The target is ArsD, the trans-acting repressor of the arsenical resistance operon, from Exiguobacterium. The sequence used here may cover only one domain of the protein.

Target sequence: MKLEVFEPAMCCPTGLCGPSIDPELTRIATVHYVLKQRGFDVARYNLASEPNRFVENAHVQAEIAKGLDTLPLTVIDGTIVKRGAYLTNDEIAELTGLPVTAFAKQDGEKPKVRITLKK

The binder was a nanobody (VHH) of 125 residues, with this starting sequence: QVQLQESGGGLVQAGGSLRLSCAASGHTRLIATMGWFRQAPGKEREFVGAIRRLKGKTSYADSVKDRFTISRDNAKNTVYLEMNNLKPEDTAVYYCAAGPSFDDDIITLEDADYWGQGTQVTVSS

The predicted pose of the binder on its target:
């Protein structure tokens, strides 16, 4: 199972990049981190950074031709499964077979502070 | 691939009840929504009802919403259509349909990716 997320150009991948925190982006960053740790094939593509990825999938290209408000798009094995919003933790648990509690914030297993020094 | 197999069709008298089943097999984890459509002779296929896998949210056509109930057994990847107070106009081939979308949209004819072979329901007066 390959899970690919196609994100708008102004999307901050962690939700922590501006004066306000975007909890949805922070949630999805945690989800993708957990999925990668569990060996799932997951990727996030930003329209500004990886525009070629958006044209390689005919279904994705057709959706964004309708308007950029169809982003974010979630694709599983080439099939669009979510439009205009991210999958919820319950939906990801259903798709992956993991318990929804696997995506809860995990204190003590990771450093509490991960400072990105690039600004 | 996903395969859908309907069962439970048959002949029933008006006012009677019937329960249809649709079992899904294959890559069933991609099934976000399952539902039922029907086609009477000489008519276009019409939506009957659908159920979301997650949280069990349902939607029904107005013509059946007080008489039909859709339920799902996620462990068996099976959806059921309980039809009560059946009328002769409910006579049709009933098709199971499924799609991968987790959007809030109800399965439409254009959006359903997988279809069963159909099961005949005949309601006699």
């Amino acid at each position: 199972m390959k899970l690919e997320v196609f994100e708008p150009a102004m999307c901050c991948p962690t939700g922590l990049c501006g004066p306000s925190i975007d909890p949805e982006l922070t949630r999805i960053a945690t989800v993708h981190y957990v999925l990668k740790q569990r060996g799932f094939d997951v990727a996030r593509y930003n329209l500004a950074s990886e525009p070629n990825r958006f044209v390689e999938n005919a279904h994705v290209q057709a959706e964004i031709a309708k308007g950029l408000d169809t982003l974010p798009l979630t694709v599983i094995d080439g099939t669009i499964v979510k439009r205009g919003a991210y999958l919820t933790n319950d939906e990801i648990a259903e798709l992956t077979g993991l318990p929804v509690t696997a995506f809860a914030k995990q204190d003590g297993e990771k450093p509490k502070v991960r400072i990105t020094l690039k600004k | 691939q996903v395969q859908l197999q309907e069962s439970g069709g048959g002949l029933v008298q008006a006012g009677g009840s019937l329960r249809l089943s649709c079992a899904a097999s294959g890559h069933t984890r991609l099934i976000a929504t399952m539902g039922w459509f029907r086609q009477a002779p000489g008519k276009e296929r019409e939506f009957v009802g659908a159920i979301r896998r997650l949280k069990g949210k349902t939607s029904y056509a107005d013509s059946v919403k007080d008489r039909f109930t859709i339920s799902r057994d996620n462990a068996k990847n099976t959806v059921y259509l309980e039809m009560n107070n059946l009328k002769p106009e409910d006579t049709a081939v009933y098709y199971c349909a499924a799609g991968p979308s987790f959007d809030d949209d109800i399965i439409t004819l254009e959006d359903a990716d997988y279809w069963g072979q159909g099961t005949q329901v005949t309601v006699s007066s």

The site on the target combined strand residues (I76 and T79 through R83), helix residues (D90, E91, E94 and L95) and the loop residues M1 and L87. Numbering runs sequentially along each chain and follows no antibody scheme. All structures and binding outcomes here were computed, and none was measured.

In the starting model, the binder's CDR1 placed R29 against target L95 and L30 against target I76. CDR2 faced the acidic helix, where R52 formed a salt bridge with E91, R53 formed one with E94, and L54 rested against D90 and E91. In CDR3, P100 lay against target T79, and D103 engaged target R83 through a salt bridge and a hydrogen bond to its backbone. Between them, F102 made a backbone-to-backbone hydrogen bond with target V81 and fitted among V81, L87, E91 and L95. This design was the initial running best.

The first step, R29->H/D103->E, weakened predicted binding. The model could not place the variant reliably, so its contacts are unknown. Glutamate keeps the charge of aspartate but is one carbon longer, which may have disturbed the pairing with target R83. Histidine also offers less reach toward target L95 than arginine, and either substitution could have been responsible.

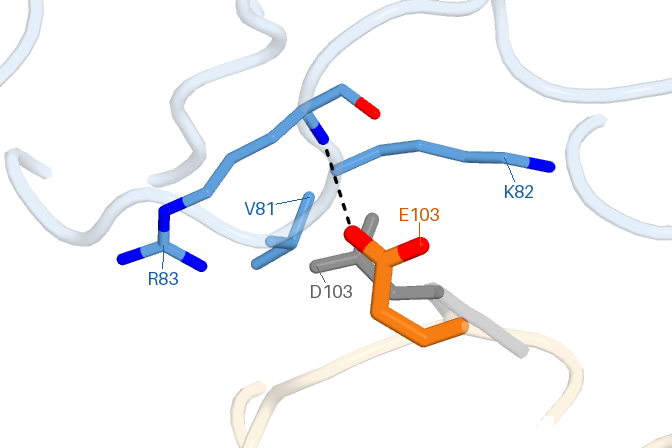
D103->E beside target V81, K82 and R83, with the old side chain gray, the new one orange and target residues blue, as in all the close-ups. Here and below, any dashes link polar atoms that lie close in one sampled model; the text follows the consensus of the predictions, so the two can differ.

With L54->P/P100->T, the modelled interaction got stronger. P54 kept the leucine's contacts with target D90 and E91 and added E94, while T100 stayed against target T79. The pose shifted, giving binder F102 a backbone hydrogen bond to target K82, though it also brought binder R52 near that like-charged lysine. Proline restricts the backbone, so stiffening CDR2 while freeing CDR3 may have improved the fit. Neither substitution can be credited separately, and both entered the running best.

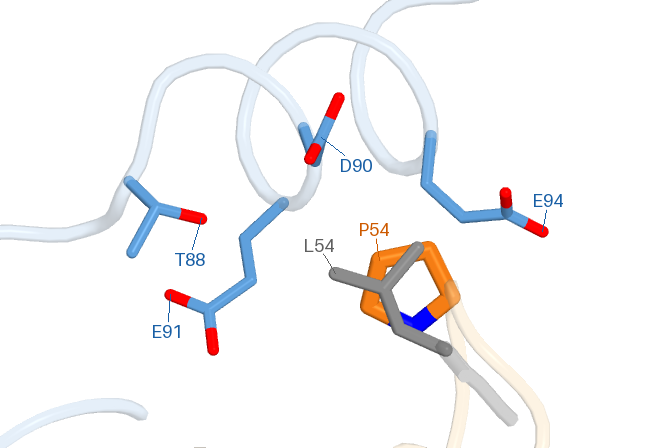
L54->P with target T88, D90, E91 and E94.

Next came R52->Y alone, which ranked far lower. The arginine had formed a salt bridge with target E91 while sitting close to K82, and the tyrosine variant had no dependable pose. A neutral side chain removes both the attraction and the repulsion. In this background, the attraction was perhaps the more important of the two.

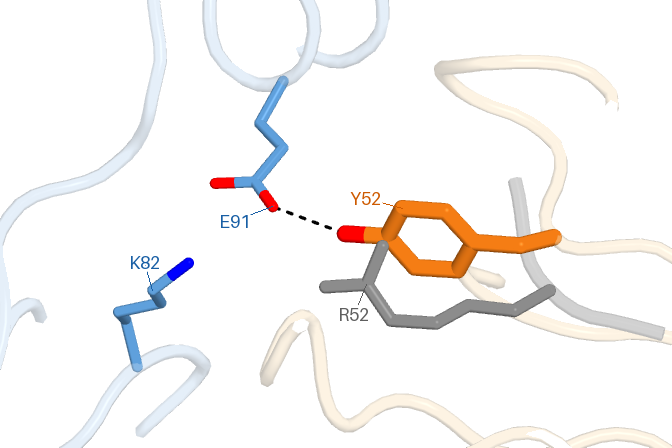
R52->Y with target K82 and E91.

The combination R52->T/R53->I/F102->M/D103->S was much less likely to bind, by the model. It removed the side chains that formed salt bridges with target E91, E94 and R83, along with the aromatic ring lying among V81, L87 and L95. No trustworthy complex emerged. With so much changed at once, the loss cannot be assigned to one position.

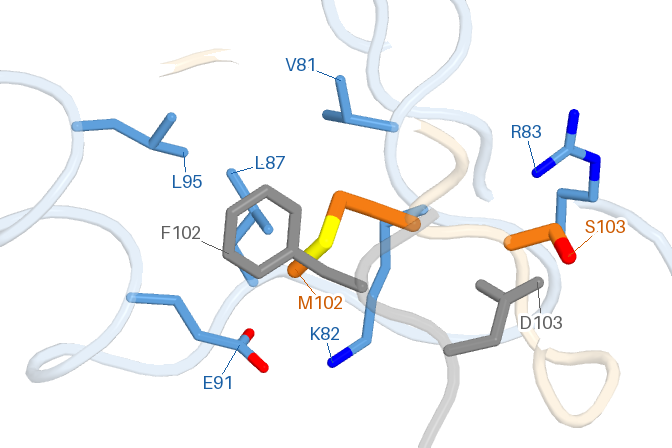
F102->M/D103->S laid onto the earlier pose, with target V81, R83, L87 and L95.

For R53->H/P54->Y/S101->M/D104->E, predicted binding was far weaker, and the binder's placement was uncertain. Histidine is shorter than arginine and mostly neutral, making it a poor replacement in the salt bridge with target E94. Tyrosine needs much more room than P54 had occupied against the helix. The CDR3 substitutions may also have mattered, although S101 had only grazed target V81 and R83, and D104 had merely sat near the like-charged E91.

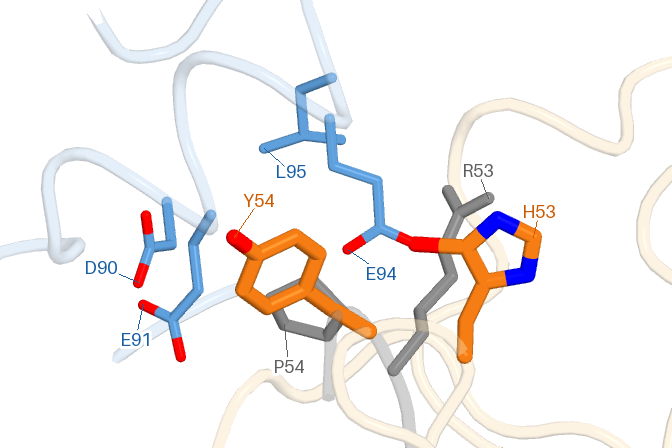
P54->Y/R53->H with target D90, E91, E94 and L95.

The step K55->G/S101->T/F102->W/I107->L was expected to reduce affinity. Glycine gave up the salt bridge that binder K55 had made with target D90. W102 kept the backbone hydrogen bonds to V81 and K82, and it gained contact with E94 while losing L87. T101 brushed the target as lightly as serine had, and position 107 stayed clear of it. As the pose moved, P54 lost contact with D90 and D103 lost its salt bridge to R83. The lost charge pairs offer a plausible explanation, but this step could not separate the substitutions.

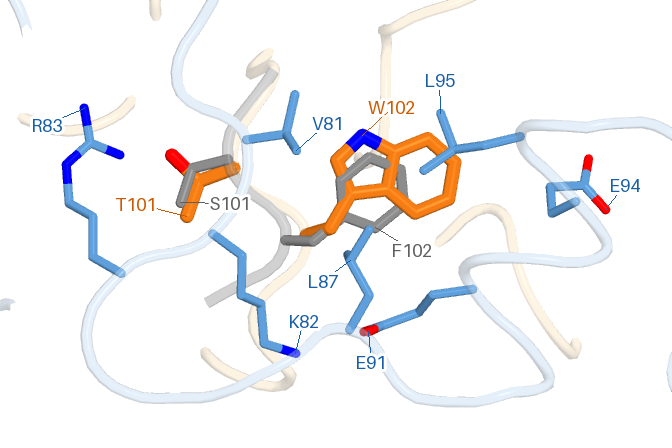
F102->W/S101->T with target V81, K82, R83, L87, E91, E94 and L95.

L30->S/P54->Y/F102->L/D103->N ranked far below the running best and yielded no reliable structure of the complex. Serine offers little of the nonpolar surface that L30 had laid against target I76, and leucine is smaller than the ring at 102. Asparagine can form hydrogen bonds but cannot make a salt bridge with target R83. Any of these, or the bulky tyrosine at 54, could have contributed.

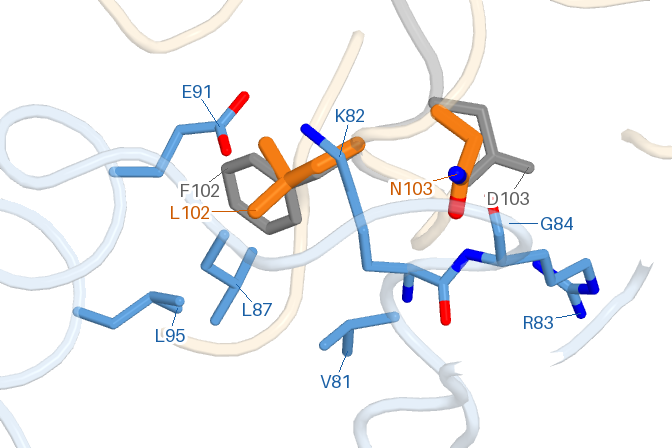
F102->L/D103->N laid onto the earlier pose, with target V81, R83, L87 and L95.

The single substitution P54->N made the modelled interaction weaker. Proline had sat snugly against target D90, E91 and E94, whereas asparagine only skimmed them. The pose shifted and binder R52 moved away from target K82, but that relief evidently did not compensate. A compact, rigid ring seems to suit this spot better than a flexible polar side chain, even though the neighbouring target residues are charged.

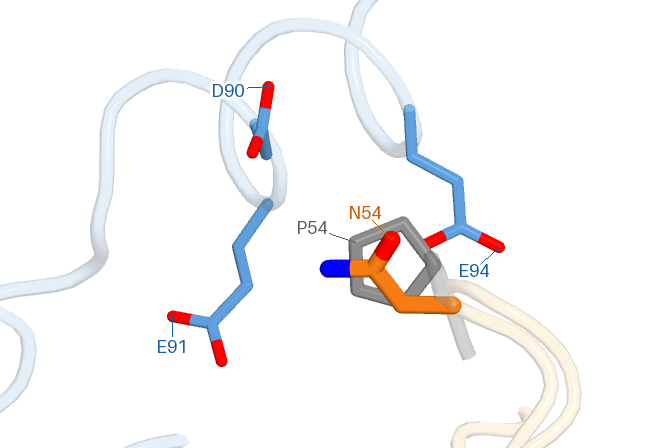
P54->N with target D90, E91 and E94.

After R53->H/P54->H, predicted binding was much weaker. The model found no convincing arrangement for the pair of proteins. Both substitutions fell where CDR2 met the helix, so the variant probably lost the salt bridge to target E94 and the close fit of proline together.

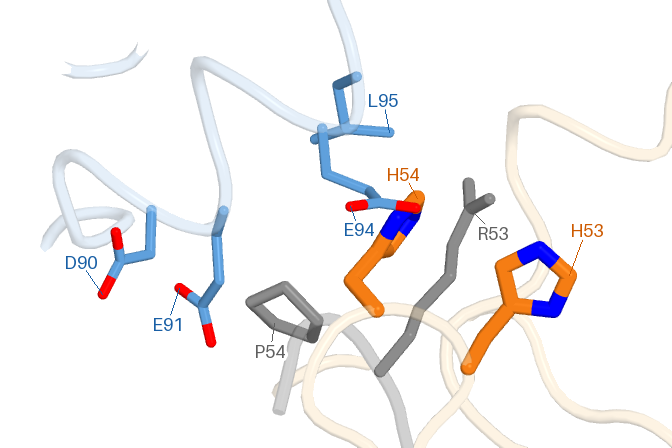
P54->H/R53->H laid onto the earlier pose, with target D90, E91, E94 and L95.

D104->I ranked lower than the running best. The aspartate had been near target E91, an unfavourable pairing of like charges, and the isoleucine made no lasting contact with the target. In the shifted pose, binder S101 gained a hydrogen bond to target R83, but F102 lost its backbone hydrogen bond to K82. The branched, nonpolar side chain may have acted indirectly, by altering the shape of CDR3.

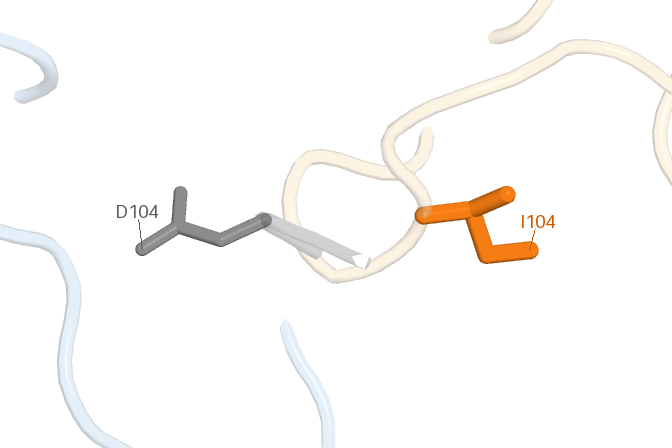
D104->I with the old binder laid onto the new pose and no target residue close enough to be drawn.

At the same position, D104->S left predicted binding about unchanged. Serine also removed the like charge near target E91 and made no steady contact, although the pose moved. Taken with the isoleucine result, this suggests that the repulsion cost little and that a small polar residue was easier for the loop to accommodate. The running best kept D104.

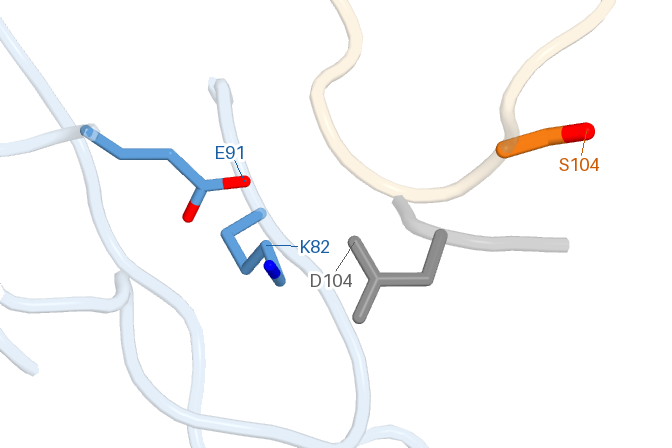
D104->S with target K82 and E91.

By the model, L30->A/R53->K/P54->Y/D104->K was far less likely to bind. Its pose was too uncertain to interpret. Lysine preserved the positive charge at 53 and might in principle have attracted target E91 from 104, but alanine shortened the side chain facing target I76. Tyrosine at 54 had now appeared repeatedly in variants that ranked far lower, though never alone.

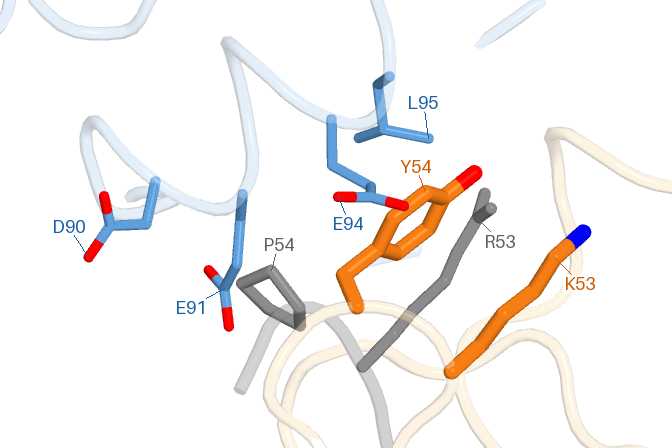
P54->Y/R53->K laid onto the earlier pose, with target D90, E91, E94 and L95.

The step R29->S/K55->G/G99->K/T100->N was expected to reduce affinity sharply, and it gave no well-defined complex. In the running best, R29 only grazed target M1 and L95, and G99 had no regular contact. K55 supplied the salt bridge to target D90, and T100 lay against T79. Those last two substitutions are therefore the more obvious suspects, although replacing a glycine can also reshape a loop.

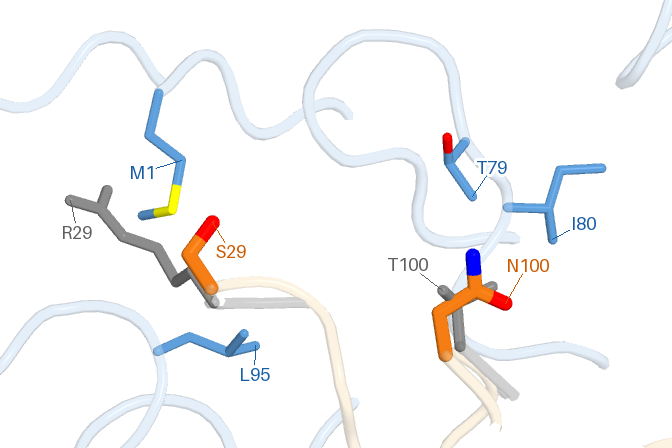
T100->N/R29->S with target M1, T79, I80 and L95.

With S101->N alone, the modelled interaction got weaker. Serine and asparagine both made only glancing contact with target V81 and R83, so the contacts do not explain the difference.

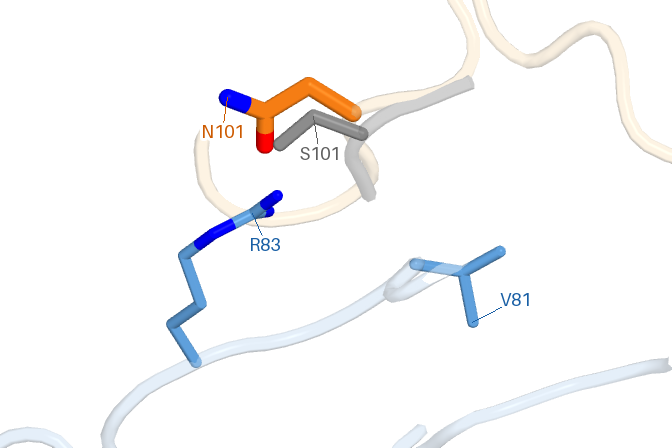
S101->N with target V81 and R83.

F102->W on its own made predicted binding much stronger. Tryptophan kept the backbone hydrogen bonds to target V81 and K82, stayed against V81, L87, E91 and L95, and reached E94 as well. The pose adjusted so that binder R53 gained a hydrogen bond to the backbone of E94, and R52 no longer sat close to K82. The larger ring probably filled the space between strand and helix more completely.

W102 joined the running best. The earlier tryptophan variant had been built on the same parent, so its lower rank points to its companions, K55->G/S101->T/I107->L, singly or together. A favourable substitution can be hidden by those made alongside it.

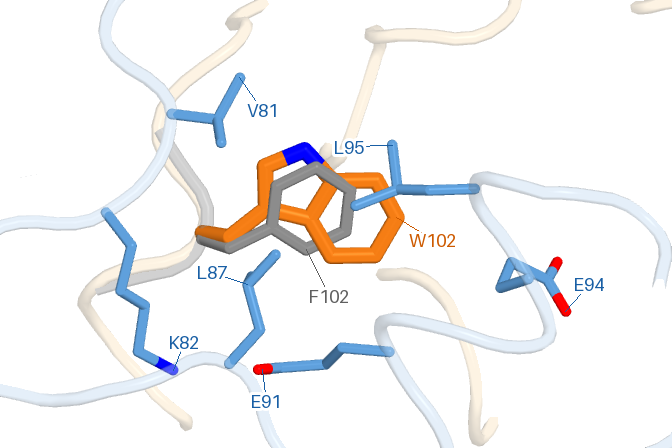
F102->W with target V81, K82, L87, E91, E94 and L95.

R52->Y/G56->S/G99->K/L109->E was expected to enhance affinity further. Y52 replaced the salt bridge to target E91 with a hydrogen bond and also lay against that residue. Positions 56, 99 and 109 had no persistent target contact before or after, so any effect from them was presumably indirect. All four substitutions were carried forward.

R52->Y alone had ranked far lower in the F102 background. The pose with W102 may have made room for tyrosine, or the accompanying substitutions may have supported it. The gain cannot be credited to Y52 by itself.

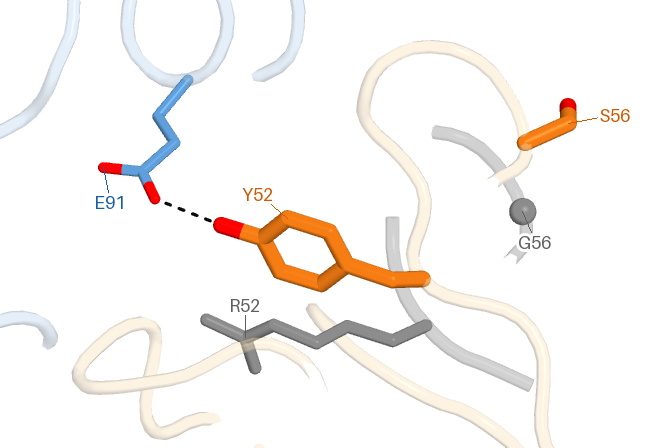
R52->Y/G56->S with target E91.

Under R29->S/Y52->Q, the design ranked lower. S29 still brushed target L95 but lost the arginine's slight contact with M1. Q52 made no consistent contact, giving up both the hydrogen bond and the close fit against target E91. That larger loss makes position 52 the likelier cause, though the two substitutions were not separated.

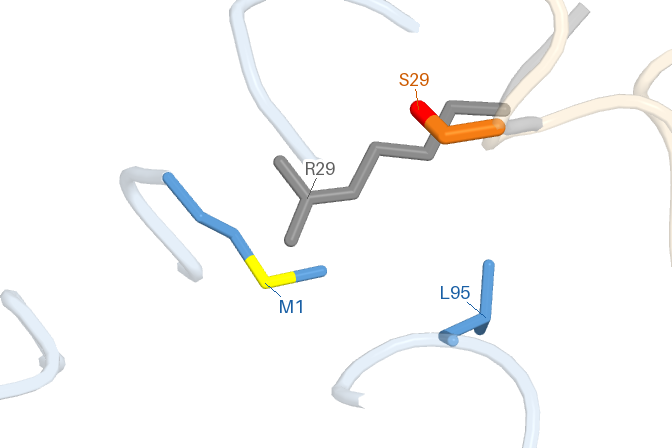
R29->S with target M1 and L95.

The best design overall was thus the one carrying R52->Y/L54->P/G56->S/G99->K/P100->T/F102->W/L109->E. It ranked far above the start, and its interface was predicted with confidence.

Final sequence: QVQLQESGGGLVQAGGSLRLSCAASGHTRLIATMGWFRQAPGKEREFVGAIYRPKSKTSYADSVKDRFTISRDNAKNTVYLEMNNLKPEDTAVYYCAAKTSWDDDIITEEDADYWGQGTQVTVSS

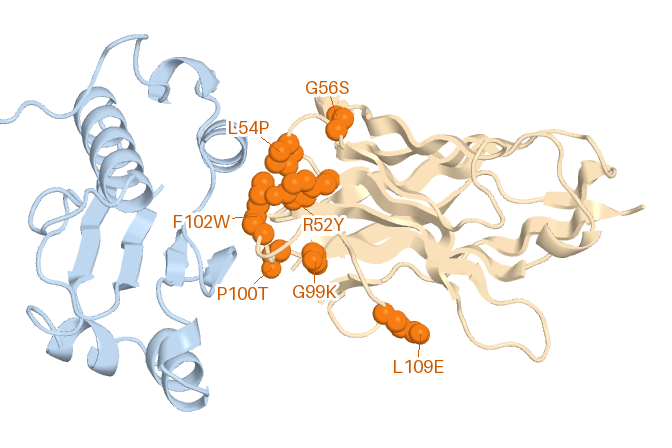
The whole final complex, with the target pale blue, the binder pale orange and the side chains that differ from the start as orange spheres.

For this target, the predictions favor a large aromatic side chain at binder position 102, with tryptophan fitting among target V81, L87, E91, E94 and L95 while its backbone bonds to V81 and K82. Along the acidic helix they favor compact P54, flanked by R53 pairing with E94 and K55 pairing with D90. Position 52 needs a partner for E91: arginine served in the earlier designs, and tyrosine only alongside W102 and its accompanying substitutions. On the strand side, they favor keeping D103 against target R83 and nonpolar L30 against I76 and T79, with T100 retained. The support for L30, R53, K55, T100 and D103 is less direct, since they were changed only in combinations.

The predictions argue against asparagine at 54 or 101 and isoleucine at 104. More tentatively, they argue against bulky rings at 54, smaller side chains at 102, and giving up the salt bridges to target D90, E94 and R83.